# Shaping a Minibinder Against an Acidocella DUF1795 Protein

A tyrosine on a strand, with two phenylalanines nearby, gives an aromatic patch to the target, a DUF1795 domain-containing protein from Acidocella. Its partner here was an 88-residue minibinder. All structures and binding outcomes were computed from modelled interfaces, not measured.

Target sequence: MHNAYRSVSFSGGEMSVPDDWPGESSGDGLQNFIGSPDDTLMITLSVYYFTTDGSAEDAQHVFDRFLQIRRDSEFSAAPDADITIGVADVLQHEDGTLSATYEGQEADERRFAAKLAMKGGTLAVVYLEAVGEDLAAVEEIAPAIFQSLVVRAV

Starting binder: EREFFFPDLFGSSSSSSSSNIVLEFYGFFLSPSLIQRILRSNGFDVTREDIRSFDEELREKLYEILESLFDSGNFEDFEEFFDYLLFQ

Here is the predicted structure of the unmutated complex.
Amino acid sequence: MHNAYRSVSFSGGEMSVPDDWPGESSGDGLQNFIGSPDDTLMITLSVYYFTTDGSAEDAQHVFDRFLQIRRDSEFSAAPDADITIGVADVLQHEDGTLSATYEGQEADERRFAAKLAMKGGTLAVVYLEAVGEDLAAVEEIAPAIFQSLVVRAV
Amino acid sequence: EREFFFPDLFGSSSSSSSSNIVLEFYGFFLSPSLIQRILRSNGFDVTREDIRSFDEELREKLYEILESLFDSGNFEDFEEFFDYLLFQ
Repeated sequence: MHNAYRSVSFSGGEMSVPDDWPGESSGDGLQNFIGSPDDTLMITLSVYYFTTDGSAEDAQHVFDRFLQIRRDSEFSAAPDADITIGVADVLQHEDGTLSATYEGQEADERRFAAKLAMKGGTLAVVYLEAVGEDLAAVEEIAPAIFQSLVVRAV
Repeated sequence: EREFFFPDLFGSSSSSSSSNIVLEFYGFFLSPSLIQRILRSNGFDVTREDIRSFDEELREKLYEILESLFDSGNFEDFEEFFDYLLFQ
């Protein structure tokens, strides 16, 4: 009837994923692969820690570079494929958090959405990918997962 | 323990080895489909279930492939490296 969710935690944050989706995480919890039971949808969570000078300008520069590289990797995954990636809007929150989402599709083969969030020296990248016939599931599932993402400075 | 390092992205940072760079690439740049394509291009046929359950041996194999390719190439940045991977 409804989907239950479970928490995936890391130092500096957390997110929620569907409870019945099996997953595997690294020993430190910073790399996570979670997939639907038929493996047609997958969530990945990757967490990075780094040093900034604490200024808003440094944080923005770092975040923009990560976002650029992450979006560019989608084109590199399919250099000759018909891939469309939407515009990513960067949000600056009053508590110092930076976030952005992007989404796109490669032909009729896969659809994806990503959220990046950074606060202090903590960056989380959440990625949802669907393959096969139910590509629209990305848009149905991503909002709840992305809204659950919390990132805190460590 | 593992630490994040991207010297060319931040202008100034510390790094212990190229293995740390490859590990940081693993989670940041690699969608499940890209991981599958890289492994298949290197003769390692994996399913999406294998990617989801991604055990330590499979992770180490992927890291070795990426580390070998990155170290053997004269790549200017991560975008060039990923373009190279896709054309293997």

Initially, binder Phe28 lay against that tyrosine, target Tyr48, while binder Arg48 and Arg52 paired with target Glu129 and Asp39. Each mutant was made from the baseline, the best binder so far.

## 1. Positions 4 and 28

After mutation of phenylalanine 4 to tyrosine and phenylalanine 28 to leucine, the binder was predicted to hold the target more tightly than the starting design did. In helix 2, Phe28 had rested against target Tyr48, Phe66 and Val125. The smaller leucine met target Gln31 and Tyr48, and its backbone hydrogen-bonded to Ser46 instead of Tyr48 and Arg70. Loop position 4 made no lasting contact in either form, though neither mutation was tested alone. Both were kept.

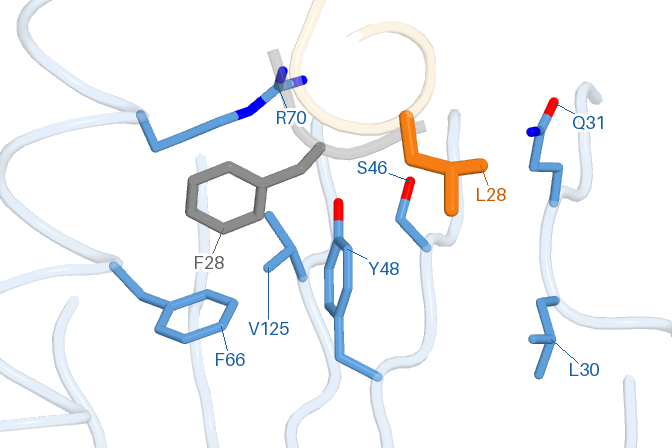
Phenylalanine 28 (gray) to leucine (orange), with target residues including Gln31, Ser46, Tyr48 and Phe66 in blue. Only one of the repeated predictions is pictured each time, with dashes for its possible hydrogen bonds; a bond that most other predictions lack is treated as absent in the text.

## 2. Positions 29 and 31

The next mutant changed phenylalanine 29 to methionine and serine 31 to threonine. Relative to the baseline, predicted affinity was lowered. Met29 still touched target Tyr48, Phe66 and Ile69, and Thr31 still touched target Tyr127. Farther along, however, binder Ser33 lost its backbone hydrogen bond to target Glu129, and binder Ile35 left target Phe33. A branched threonine in the loop may have disturbed neighboring helix 3. The baseline stood.

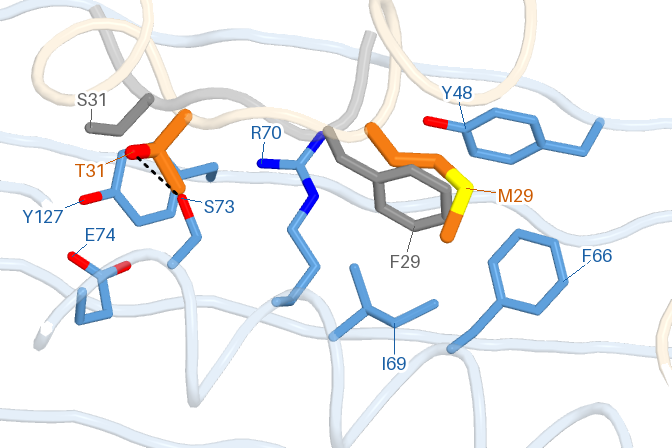
Phenylalanine 29 to methionine and serine 31 to threonine, with target Tyr48, Phe66, Ile69 and Tyr127.

## 3. Positions 28, 54 and 59

With leucine 28 changed to asparagine, phenylalanine 54 to valine and arginine 59 to leucine, predicted affinity fell. Asn28 hydrogen-bonded to target Gln31, Val54 retained contact with target Phe33, and Leu59 only grazed target Ser26, where arginine had packed. The new bond perhaps failed to repay the loss of hydrophobic bulk at positions 28 and 54. Nothing was kept.

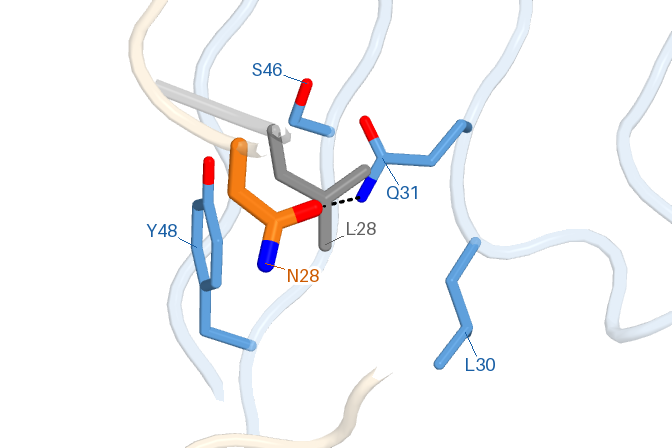
Leucine 28 to asparagine, with target Leu30, Gln31, Ser46 and Tyr48.

## 4. Positions 28, 48 and 51

Predicted binding after mutation of leucine 28 to lysine, arginine 48 to histidine and isoleucine 51 to methionine deteriorated sharply. In helix 4, Arg48 had formed a salt bridge with target Glu129 and lain across Met42 and Val131, while binder Ile51 touched target Phe33. The mutant could not be placed reliably and was discarded. A charge beside target Tyr48 and a shorter side chain at binder position 48 were both plausible liabilities.

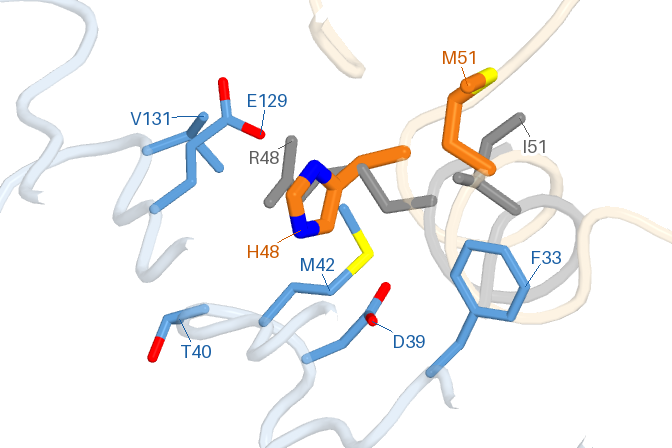
Arginine 48 to histidine and isoleucine 51 to methionine, with target Phe33, Met42 and Glu129.

## 5. Positions 11 and 48

Computed affinity following mutation of glycine 11 to histidine and arginine 48 to alanine decreased greatly from the baseline. No dependable binding geometry emerged, and the mutant was dropped. Alanine was probably too short to cover target Met42 and Val131. Binder Gly11 had made no stable contact, but replacing it could have restricted its loop.

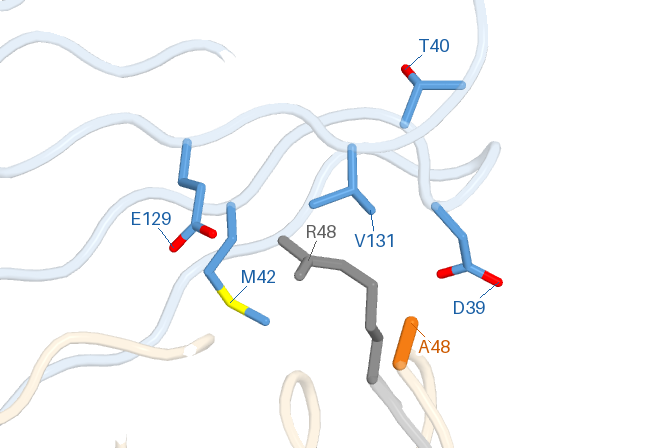
Arginine 48 to alanine, with target Asp39, Met42, Glu129 and Val131.

## 6. Positions 25, 52 and 87

Where phenylalanine 25 was changed to tryptophan, arginine 52 to glutamine and phenylalanine 87 to leucine, predicted affinity plunged. Phe25 had nestled against target Tyr48 and Phe66, Arg52 had paired with target Asp39, and Phe87 had merely brushed target Ser76. Tryptophan may have crowded the aromatic patch, and glutamine cannot form a salt bridge, but the complex was too uncertain to settle the cause. The baseline remained.

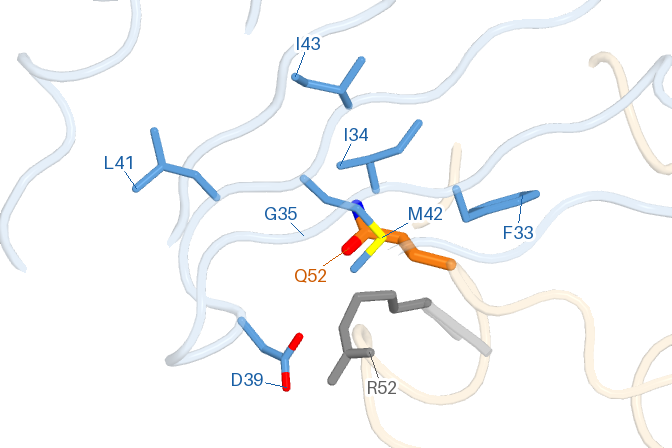
Arginine 52 to glutamine, overlaid on the earlier design's pose, with target Gly35, Asp39 and Met42.

## 7. Positions 6, 27 and 29

After mutation of phenylalanine 6 to leucine, glycine 27 to isoleucine and phenylalanine 29 to methionine, the modelled binder gripped more tightly than the baseline. Positions 6 and 27 had lacked stable contacts in that baseline. Now Leu6 lay against Val62 and Arg65 on the target's helix, and the Ile27 backbone hydrogen-bonded to target Gln31. The Met29 backbone bonded to target Tyr48 as well as Arg70. Since methionine also appeared in mutant 2, its value may have depended on its companions. All three were carried forward.

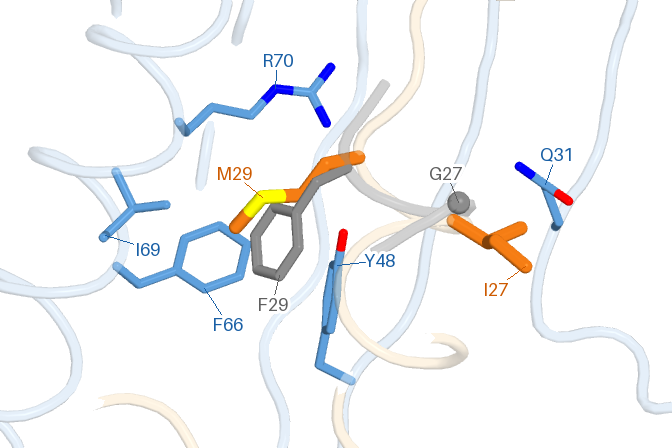
Phenylalanine 29 to methionine and glycine 27 to isoleucine, with target Gln31, Tyr48 and Arg70.

## 8. Positions 32 and 49

This mutant changed proline 32 to isoleucine and glutamate 49 to histidine. Relative to the baseline, expected affinity was severely lowered. At the start of helix 3, Pro32 had fitted among target Phe33, Met42, Thr44, Tyr127 and Glu129. Removing Glu49 should have eased repulsion from target Asp39, so losing the compact proline ring seemed the likelier cause, although no trustworthy structure supported this. Neither mutation was retained.

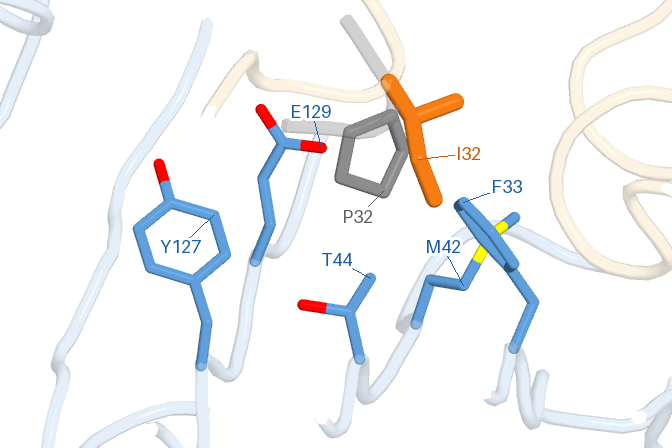
Proline 32 to isoleucine, overlaid on the earlier design's pose, with target Phe33, Met42 and Tyr127.

## 9. Positions 3 and 52

With glutamate 3 changed to lysine and arginine 52 to histidine, predicted affinity fell steeply. Position 3 lost its hydrogen bond to target Thr51. His52 bonded to target Thr44 and Glu129, but the salt bridge to Asp39 was gone. The binder shifted, and its Phe25 left target Tyr48. Together with mutant 6, this suggested that Arg52 helped anchor the complex. The mutant was set aside.

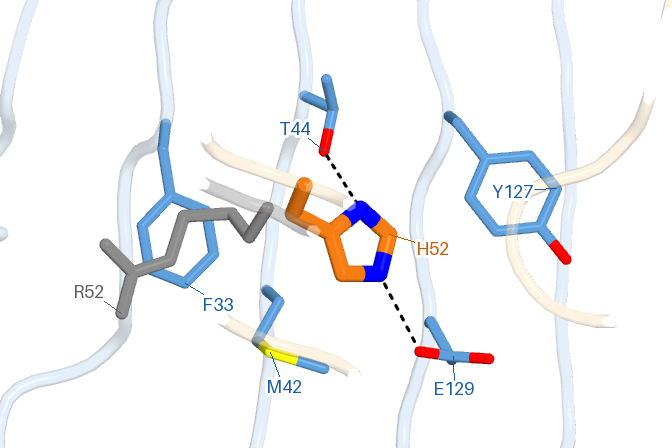
Arginine 52 to histidine, with the old binder overlaid on the new pose, beside target Thr44, Tyr127 and Glu129.

## 10. Positions 2, 57 and 87

Computed binding after mutation of arginine 2 to isoleucine, glutamate 57 to aspartate and phenylalanine 87 to serine deteriorated. A salt bridge from Arg2 to target Asp28 disappeared, as did the packing of Phe87 against target Pro79. Position 57 had no regular partner either way, so the contacts near the chain ends probably mattered more. The baseline was unchanged.

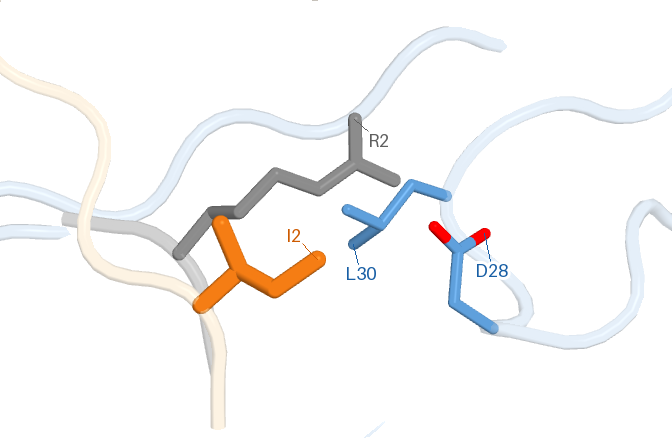
Arginine 2 to isoleucine, with target Asp28 and Leu30.

## 11. Positions 25 and 51

Predicted affinity following mutation of phenylalanine 25 to leucine and isoleucine 51 to methionine decreased far below the baseline. Phe25 had joined the rings of target Tyr48, Phe50 and Phe66, and Ile51 had leaned on target Phe33. The mutant had no reliable placement and was dropped. Leucine may have underfilled the aromatic patch, but Met51, shared with mutant 4, was also suspect.

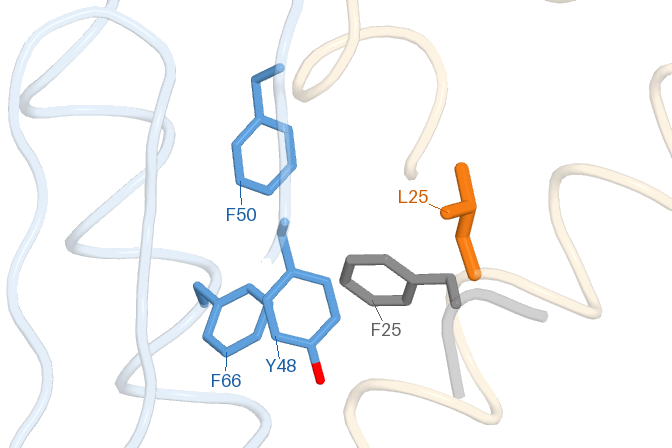
Phenylalanine 25 to leucine, with target Tyr48, Phe50 and Phe66.

## 12. Positions 4, 29 and 87

Where tyrosine 4 was changed to phenylalanine, methionine 29 to phenylalanine and phenylalanine 87 to serine, modelled affinity slipped. By now Tyr4 lay against target Tyr48 and Phe50 and paired backbone to backbone with Tyr49 and Thr51. In the shifted complex, Phe4 only skimmed target Arg65, Phe29 lacked the backbone bond to target Tyr48, and Ser87 scarcely reached target Pro79. Any of these losses could have contributed, and the baseline stood.

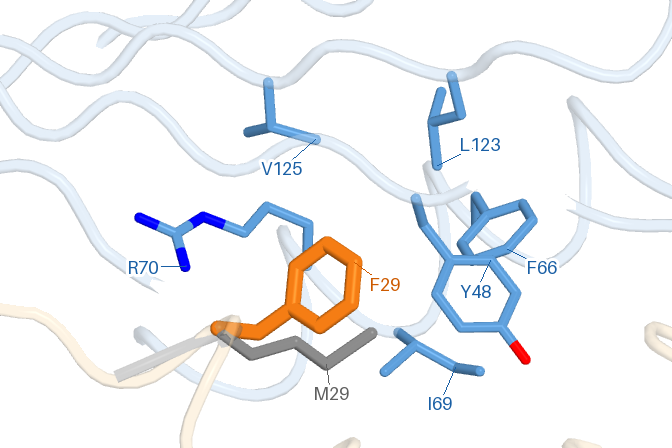
Methionine 29 to phenylalanine, with target Tyr48, Phe66, Ile69 and Arg70.

## 13. Positions 3, 26 and 48

After mutation of glutamate 3 to glutamine, tyrosine 26 to phenylalanine and arginine 48 to methionine, the binder was expected to hold on about as tightly as the baseline. Gln3 preserved the bond to target Thr51, while position 26 left target Ile69. Met48 gave up arginine's polar bonds but still covered target Met42. Compared with histidine and alanine, this hinted that a long side chain mattered more than charge, although new salt bridges elsewhere, to target Glu109 and Arg65, may have compensated. The mutations were not adopted.

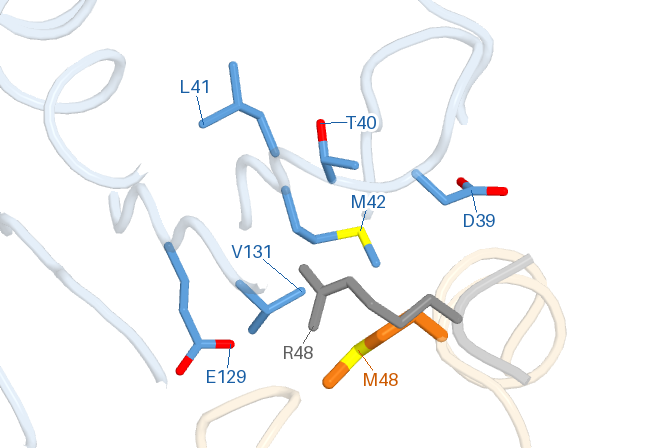
Arginine 48 to methionine, with target Asp39, Met42, Glu129 and Val131.

## 14. Positions 1, 33 and 56

Another mutant changed glutamate 1 to arginine, serine 33 to threonine and glutamate 56 to aspartate. Relative to the baseline, predicted affinity was raised. Arg1 settled against target Tyr49, which glutamate had hardly reached. Thr33 kept serine's hydrogen bonds to target Glu129 and added contact with Arg110, plausibly through its extra methyl group. Position 56 remained unengaged, while binder Glu79 gained a salt bridge to target Arg65. This became the baseline.

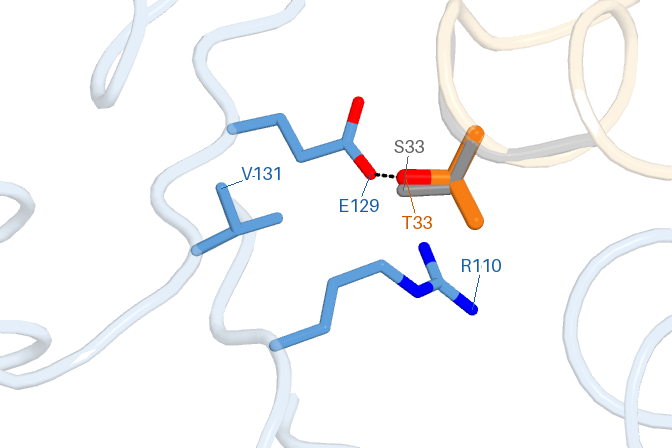
Serine 33 to threonine, with target Arg110, Glu129 and Val131.

## 15. Positions 7, 67 and 82

With proline 7 changed to aspartate, glutamate 67 to lysine and phenylalanine 82 to tyrosine, predicted affinity rose. In helix 6, Phe82 had touched target Ser73. Tyrosine rested against both target Ile69 and Ser73 and hydrogen-bonded to their backbone, which phenylalanine's ring could not do without a hydroxyl. Positions 7 and 67 had no persistent contacts before or after, though indirect effects remained possible. All three were kept.

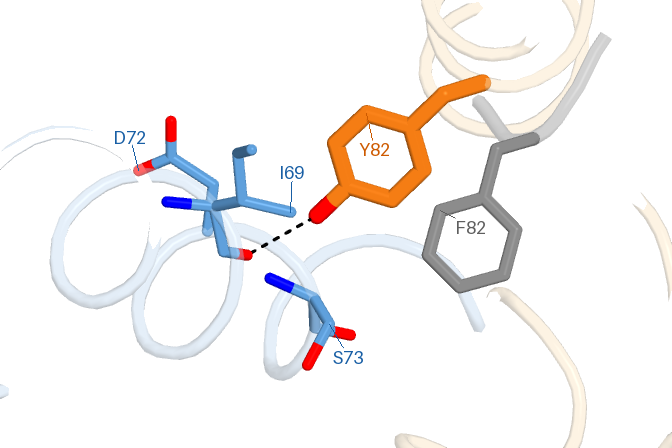
Phenylalanine 82 to tyrosine, with target Ile69, Asp72 and Ser73.

## The resulting design

Mutant 15, which inherited the mutations of mutants 1, 7 and 14, was the best overall. It was predicted to bind far better than the start, through a confidently modelled interface.

Final binder: RREYFLDDLFGSSSSSSSSNIVLEFYILMLSPTLIQRILRSNGFDVTREDIRSFDDELREKLYEILKSLFDSGNFEDFEEFYDYLLFQ

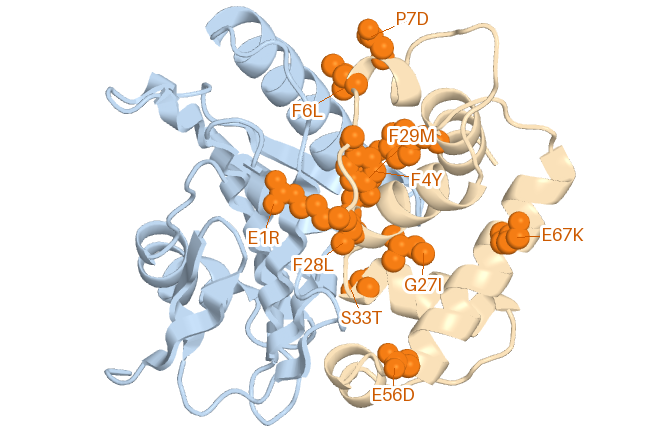
The final complex, with the target pale blue, the binder pale orange and side chains that differ from the start as orange spheres.

## What the predictions favored

Around target Tyr48, Phe50 and Phe66, the predictions favored aromatic rings at binder Tyr4 and Phe25, beside flexible, hydrophobic Leu28 and Met29 with their backbone hydrogen bonds. Along the target's helix, they favored the binder's aliphatic Leu6 and hydroxyl-bearing Tyr82. Around target Phe33, Met42 and Glu129, they favored the binder's compact Pro32, hydrogen-bonding Thr33, branched Ile51 and a long side chain at 48, with Arg52 reaching target Asp39.

Because mutations came in groups, these preferences were inferences. The changes to avoid appeared to be replacing binder Pro32 or Arg52, resizing Phe25, making position 28 polar, and placing histidine or alanine at 48, methionine at 51 or serine at 87.